Interface edits in a nanobody against a Thermus thermophilus aldolase

The target was the putative 4-hydroxy-4-methyl-2-oxoglutarate aldolase from Thermus thermophilus.

Target sequence: MEARTTDLSDLYPEGEALPMVFKSFGGRARFAGRVRTLRVFEDNALVRKVLEEEGAGQVLFVDGGGSLRTALLGGNLARLAWERGWAGVVVHGAVRDTEELRGVPIGLLALAATPKKSAKEGKGEVDVPLKVLGVEVLPGSFLLADEDGLLLLPEPPSGVRSGG

Starting nanobody, numbered sequentially along the chain: EVQLVESGGGLVQPGGSLRLSCAASGRTSDIIYMAWYRQAPGKGRELVAGITKKGGTTYADSVKGRFTISRDNAKNTLYLQMNSLRPEDTAVYYCVAWLRGSSYGGSSDGGSLAYWGQGTLVTVSS

Structure prediction before any mutation:
């Protein structure tokens, strides 16, 4: 039994939380890791570029502006994330290939599914602070996700490891 | 309302080391994140490394294992230790700070508001 976001939120009142407005598309409902951030809009070239790096148990938080018109991540990128050692990907936006995503054993959260793919022009910003649903998401902070939502802490809590 | 002054740039041979410093003044208690960016001639600005108040770090893949970002909160000073320097590291290096309450892109339309230093030139040449 790993620590739950509810228990950790009680222990660390300085933690920021995002409610579970995201749907779980991946093979793991619970995951944790240090955060990398990405800000894009309907363009997923940088999503691929960052996921090609060594993941090292980190979580990529992709702020797609909440757009549901095109998917920022599909089956190929989800498998890449797993192969490169990412603990999960959180998409403030849409994904596709949901049957394939379910078979990938990492955390994959998004607002919705949509069938259209994103552009690949390379626009966006990597590892910048984000503000999503009024919550600051800082690169290098620690994220935990479970069925009750996402908890962001400035440092990893005792006894919680990156990964699932 | 935050002023950032970089120092420590200069000319160095490949394989050498430099340490950059960035002194912050003004509303420093509101700083939630600091970073080093760099801009090579003819290119856009790119992130090099960033650090939170509590020491959480992020590095560009191209500098991992060679550069170390650190922060002295008591002195309001950000550091970048650059080892094993390569000609590709030649750039103007900028110190950047984000304050609590700054605009960030939660939508697709904008960048973040941040405070930037003037930059310090690092040249790596044999």
């Amino acid at each position: 039994m790993e620590a739950r976001t509810t228990d950790l939120s009680d222990l660390y009142p300085e933690g920021e939380a995002l409610p579970m407005v995201f749907k779980s598309f991946g093979g793991r409902a619970r995951f944790a890791g240090r955060v990398r951030t990405l800000r894009v809009f309907e363009d997923n070239a940088l999503v691929r570029k960052v996921l090609e790096e060594e993941g090292a148990g980190q979580v990529l938080f992709v702020d797609g502006g909440g757009s549901l018109r095109t998917a920022l991540l599909g089956g190929n990128l989800a498998r890449l994330a797993w192969e490169r050692g990412w603990a999960g990907v959180v998409v403030h936006g849409a994904v596709r290939d949901t049957e394939e995503l379910r078979g990938v054993p990492i955390g994959l959260l998004a607002l919705a599914a949509t069938p259209k793919k994103s552009a690949k022009e390379g626009k966006g910003e990597v590892d910048v602070p984000l503000k999503v649903l009024g919550v600051e998401v800082l690169p290098g902070s620690f994220l935990l996700a479970d069925e009750d939502g996402l908890l962001l802490l400035p440092e990893p809590p005792s006894g919680v490891r990156s990964g699932g | 309302e935050v002023q950032l002054v970089e120092s420590g740039g200069g000319l160095v041979q490949p394989g050498g080391s430099l340490r950059l410093s960035c002194a912050a003044s003004g509303r420093t208690s509101d700083i939630i994140y600091m970073a080093w960016y760099r801009q090579a001639p003819g290119k856009g600005r790119e992130l090099v490394a960033g650090i939170t108040k509590k020491g959480g770090t992020t590095y560009a893949d191209s500098v991992k294992g060679r550069f170390t970002i650190s922060r002295d909160n008591a002195k309001n000073t950000l550091y970048l230790q650059m080892n094993s320097l390569r000609p590709e590291d030649t750039a103007v290096y900028y110190c950047v700070a984000w304050l609590r309450g700054s605009s960030y892109g939660g939508s697709s339309d904008g960048g973040s508001l941040a405070y930037w230093g003037q930059g310090t030139l690092v040249t790596v040449s044999s």

Nothing was measured in a lab, and every structure and outcome here is a computed prediction.

The first design changed tyrosine 33 to tryptophan in CDR1 and serine 112 to glutamate in CDR3. In the starting nanobody, the initial reference, Tyr33 rested on target Pro129 and Pro139, while Ser112 grazed target Arg39 and Pro129. Predicted affinity was about unchanged, and neither edit was kept. The pose was too uncertain to interpret.

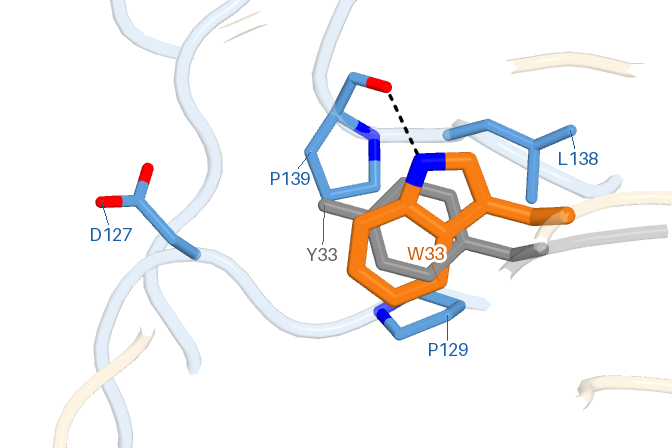
Tyrosine 33 to tryptophan, with the old side chain gray, the new one orange, and target residues including Pro129 and Pro139 blue. The close-ups each come from a single predicted structure, whose polar contacts are dashed; some don't hold up in repeat predictions, and the text doesn't count them.

Next, serine 112 to phenylalanine replaced that lightly touching serine on its own. This was predicted to be helpful and became the reference. The ring lay against target Pro129, Leu130, Lys131 and Glu136, probably covering nonpolar surface that serine was too small to reach. The pose shifted, loosening binder Ile32 from target Leu138 and binder Thr58 from target Asp127.

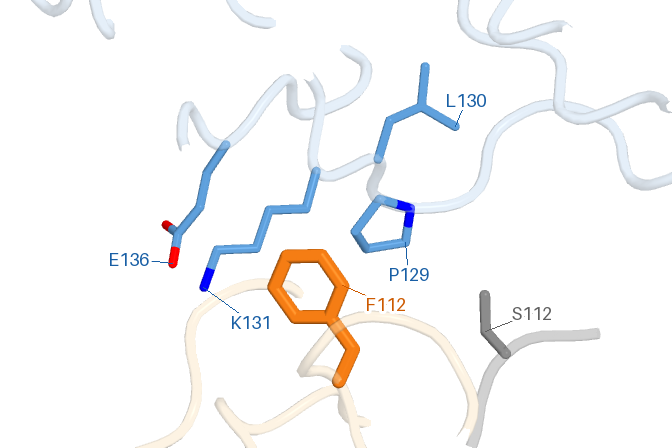
Serine 112 to phenylalanine with target Pro129, Leu130, Lys131 and Glu136, the old binder overlaid on the new pose.

Threonine 58 to leucine in CDR2 came with glycine 105 to glutamate in CDR3. Thr58 had hydrogen bonded to the backbone of target Gly140, and Gly105 had no lasting contact. Predicted affinity probably fell, so the reference stayed. Leu58 leaned on target Arg36 and Asp127, and Glu105 found no partner. Leucine's lack of a hydroxyl may have mattered, although new hydrogen bonds appeared elsewhere.

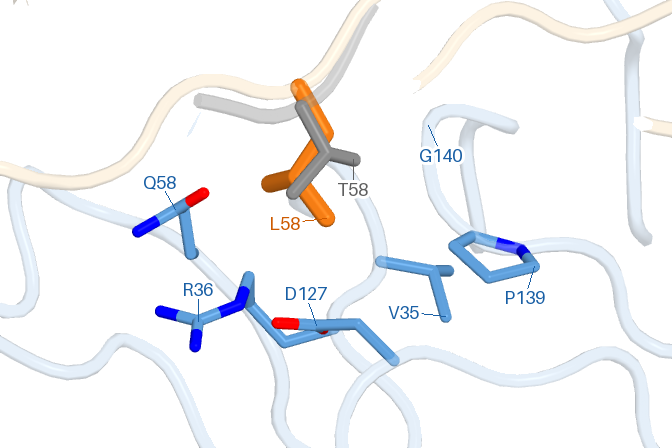
Threonine 58 to leucine with target Arg36, Asp127 and Gly140.

Serine 29 to phenylalanine in CDR1 was paired with glycine 56 to alanine in CDR2. Ser29 had no consistent partner, while Gly56 brushed target Arg34, Pro139, Gly140 and Pro154. The pair was predicted to be very damaging and was dropped. No reliable pose emerged to show why.

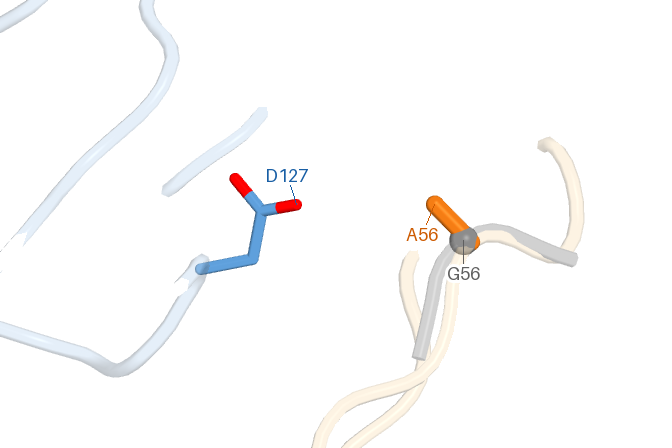
Glycine 56 to alanine with target Asp127, the old binder overlaid on the new pose.

Glycine 56 to alanine was then tried alone at that loosely contacting spot. It was predicted to be harmless, but was not kept. In a shifted pose, Ala56 met target Glu155. The preceding loss therefore probably came from binder Phe29, alone or in combination with the alanine.

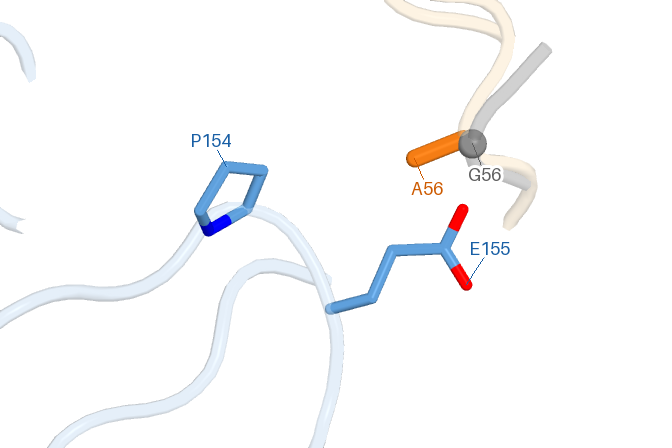
Glycine 56 to alanine with target Pro154 and Glu155, the old binder overlaid on the new pose.

Another design combined glycine 56 to alanine with threonine 58 to leucine, replacing two residues that touched target Gly140. It was predicted to be harmful, with some doubt, and was set aside. Ala56 made only glancing contacts, Leu58 again traded the hydrogen bond for packing against target Arg36 and Asp127, and binder Phe112 left target Lys131. Since alanine alone was tolerated, leucine was the likelier cause.

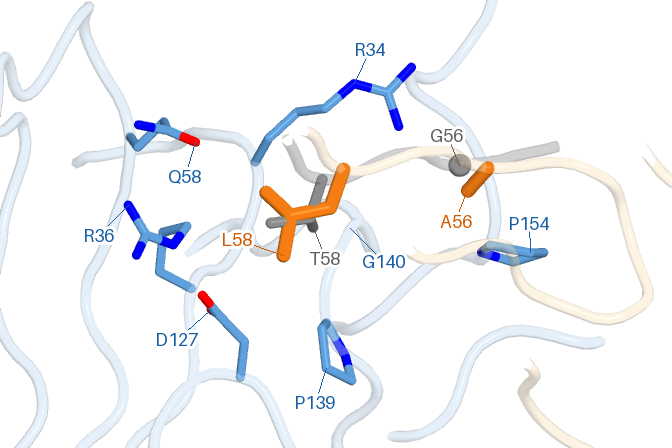
Threonine 58 to leucine and glycine 56 to alanine with target Arg34, Arg36, Asp127 and Gly140.

Threonine 52 to tyrosine in CDR2 accompanied aspartate 109 to serine in CDR3. Thr52 had sat against target Leu138, and Asp109 just reached target Arg39. Predicted affinity fell sharply, and both edits were discarded. The nanobody could not be placed reliably. Tyrosine may have crowded the interface, but the two effects could not be separated.

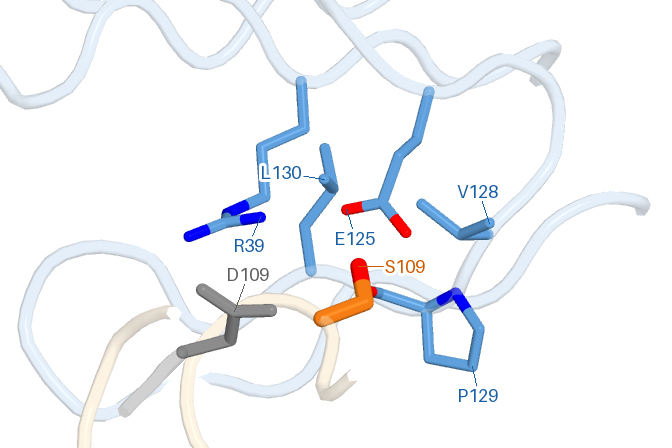
Aspartate 109 to serine with target Arg39 and Glu125, the old binder overlaid on the new pose.

Isoleucine 32 to valine in CDR1 was tested with threonine 58 to leucine. Ile32 had skimmed target Glu136 and Leu138, while Thr58 bonded to target Gly140. The pair was predicted to be tolerated, leaving the reference in place. Val32 kept the same light contacts, Leu58 lay on target Arg36 and Asp127, and binder Phe112 lost target Lys131. These contacts did not explain the neutral result.

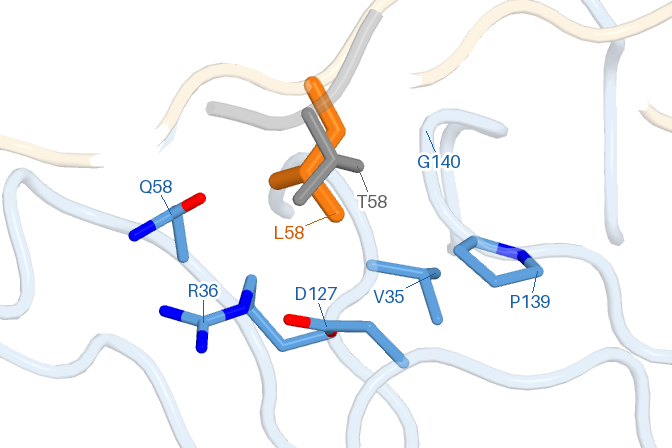
Threonine 58 to leucine beside target Arg36, Asp127 and Gly140.

Threonine 58 to leucine by itself removed the hydroxyl bonded to target Gly140. Predicted affinity probably fell, and the threonine stayed. Leucine again met target Arg36 and Asp127, suggesting that a larger, greasy side chain was a poor match for this charged patch.

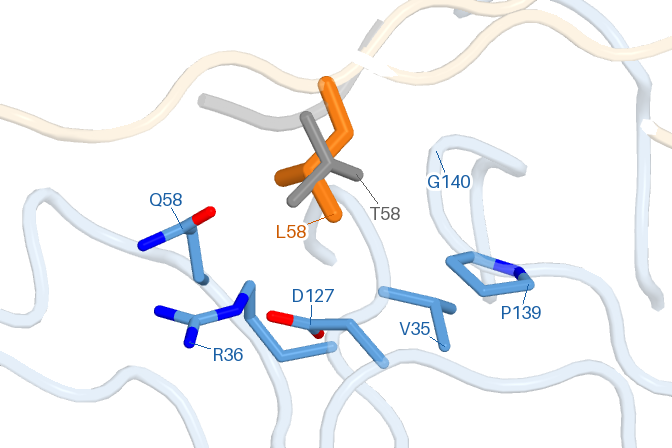
Threonine 58 to leucine among target Val35, Arg36, Asp127 and Gly140.

Glycine 56 to histidine came with arginine 100 to histidine in CDR3. Gly56 had only grazed the target, whereas Arg100 formed a salt bridge with target Glu136. This design was predicted to bind more weakly, though not decisively, and was dropped. The pose moved, with His56 hydrogen bonding to target Glu155 and His100 to target Glu136. Histidine is mostly neutral, so the lost salt bridge was one plausible cost. Another was repulsion, as binder Asp61 and Asp109 approached target Glu54 and Asp63, respectively.

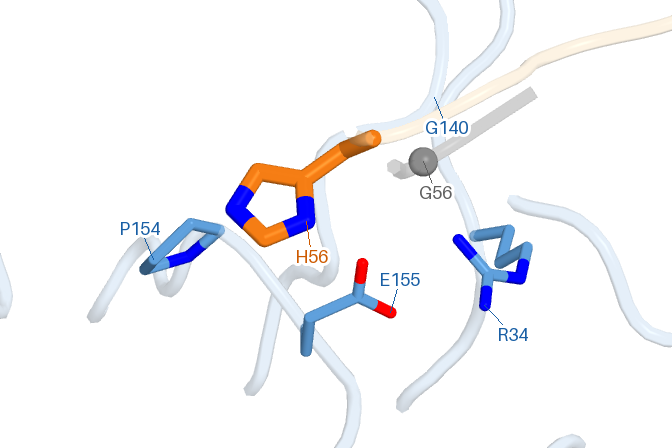
Glycine 56 to histidine with target Arg34, Gly140, Pro154 and Glu155.

Isoleucine 32 to valine was next paired with tyrosine 104 to serine in CDR3. Ile32 had lightly touched target Glu136 and Leu138, and Tyr104 had no stable contact in the reference. Predicted affinity rose, and this became the reference. Val32 touched the same residues and Ser104 had no steady partner, so the contacts neither explained the gain nor singled out an edit.

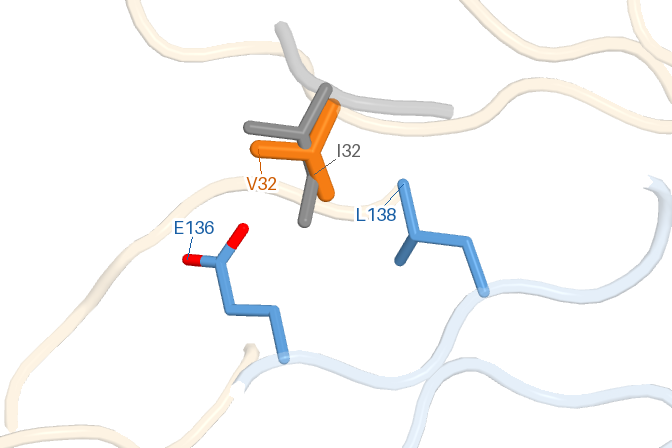
Isoleucine 32 to valine with target Glu136 and Leu138.

Glycine 56 to alanine and threonine 58 to leucine were repeated on this background. Both old residues made only faint contacts here, including with target Pro139 and Gly140. The pair was predicted to be harmful and was not kept. Ala56 still touched lightly, Leu58 pressed on target Arg36 and Asp127, and binder Asp61 lost its packing with target Glu53. Thr58 had no hydrogen bond to lose this time, which suggested a problem with leucine's own fit.

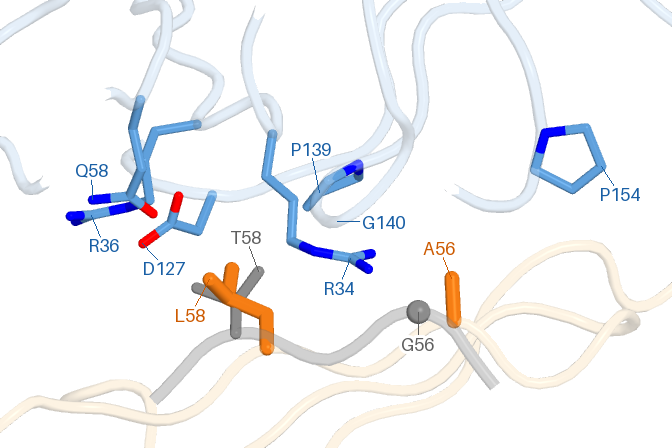
Threonine 58 to leucine and glycine 56 to alanine with target Arg36, Asp127, Gly140 and Pro154.

Glycine 56 to alanine was also combined with alanine 114 to lysine in CDR3. Gly56 had brushed target Arg34, Pro139 and Gly140, while Ala114 had no regular partner. The design was predicted to bind far more tightly and became the reference. Ala56 settled onto target Gly140, and Lys114 formed a salt bridge with target Glu125. That charge pair was the likelier source of the gain, given alanine's earlier neutrality, but lysine was never tested alone.

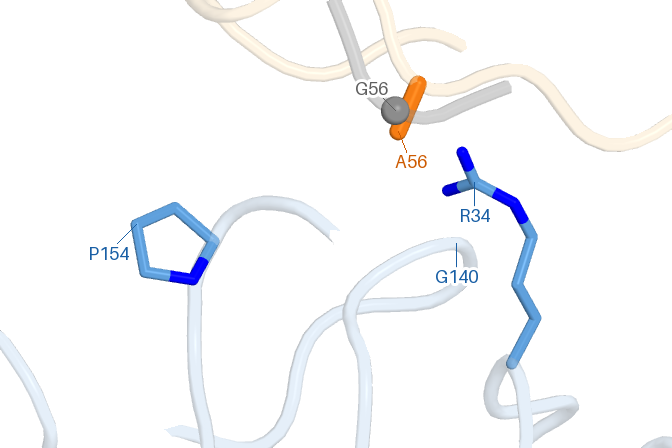
Glycine 56 to alanine with target Arg34, Gly140 and Pro154.

Tyrosine 33 to valine was tried with aspartate 109 to arginine. Tyr33 had covered target Pro129 and Pro139, and Asp109 by now formed a salt bridge with target Arg39, though it also lay near target Glu125. The edits were predicted to be severely damaging and were discarded. There was no dependable pose. Losing the ring over the prolines or facing arginine with arginine could each have contributed.

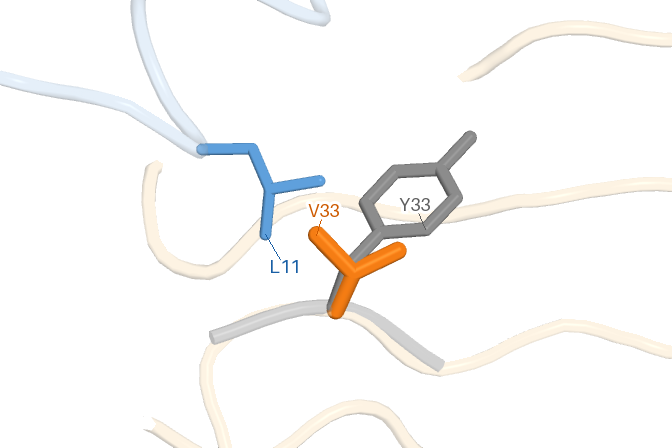
Tyrosine 33 to valine with target Leu11, the old binder overlaid on the new pose.

Lysine 54 to tyrosine in CDR2 came with aspartate 109 to phenylalanine. Lys54 had lain against target Glu155, and Asp109 paired with target Arg39. Predicted affinity fell, so the reference held. Tyr54 met target Pro154, Phe109 met target Leu133 and Gly134, and binder Arg100 lost its packing against target Glu136. The new aromatic contacts apparently did not make up for the charged ones.

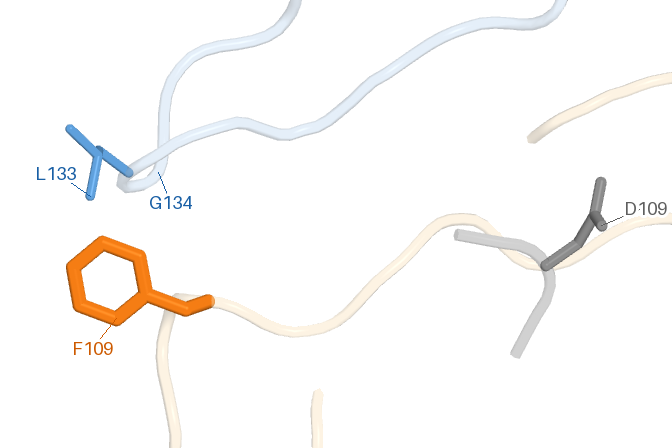
Aspartate 109 to phenylalanine with target Leu133 and Gly134, the old binder overlaid on the new pose.

Phenylalanine 112 to serine and lysine 114 to alanine restored two starting residues. Phe112 had covered target Pro129, Leu130 and Glu136, and Lys114 paired with target Glu125. Predicted affinity fell steeply, and the reversal was rejected. No trustworthy pose remained. The result fitted an important role for the ring and salt bridge together, without showing each one's share.

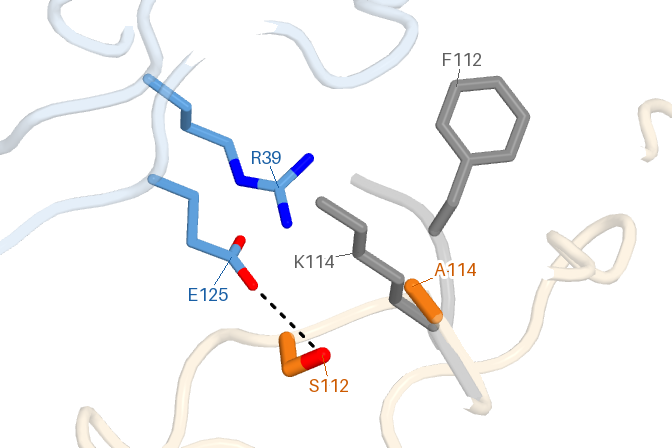
Phenylalanine 112 to serine and lysine 114 to alanine with target Arg39 and Glu125, the old binder overlaid on the new pose.

The best design overall carried Val32, Ala56, Ser104, Phe112 and Lys114. It had a confidently modelled interface and was predicted to bind far more tightly than the start.

Final sequence: EVQLVESGGGLVQPGGSLRLSCAASGRTSDIVYMAWYRQAPGKGRELVAGITKKGATTYADSVKGRFTISRDNAKNTLYLQMNSLRPEDTAVYYCVAWLRGSSSGGSSDGGFLKYWGQGTLVTVSS

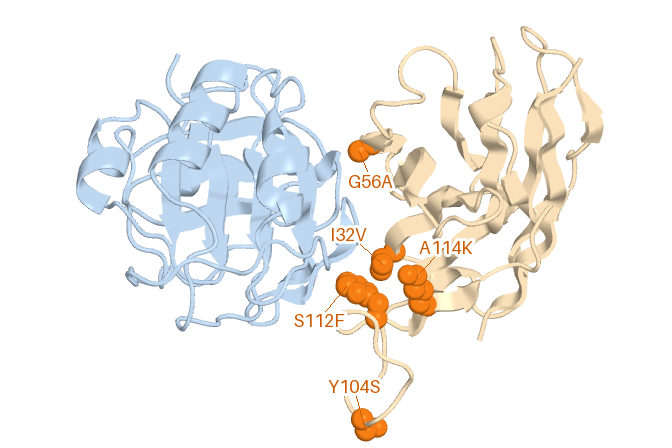
The whole final complex, with the target pale blue, the binder pale orange and side chains that differ from the start as orange spheres.

For this target, the predictions favored aromatic binder residues, Tyr33, Trp98 and Phe112, gathered around target Pro129. Alongside them, they favored complementary charges in CDR3: Arg100 for target Glu136, Asp109 for target Arg39 and Lys114 for target Glu125, although the evidence for these came from paired edits. Compact side chains suited the CDR2 contacts at binder positions 52 and 58, both threonine, and at 56, glycine or alanine.

The predictions leaned against leucine at binder position 58 and against designs that gave up a CDR3 salt bridge. They strongly disfavored the designs with a bulky aromatic at binder position 29 or 52, or with valine at 33, though each also carried a second edit.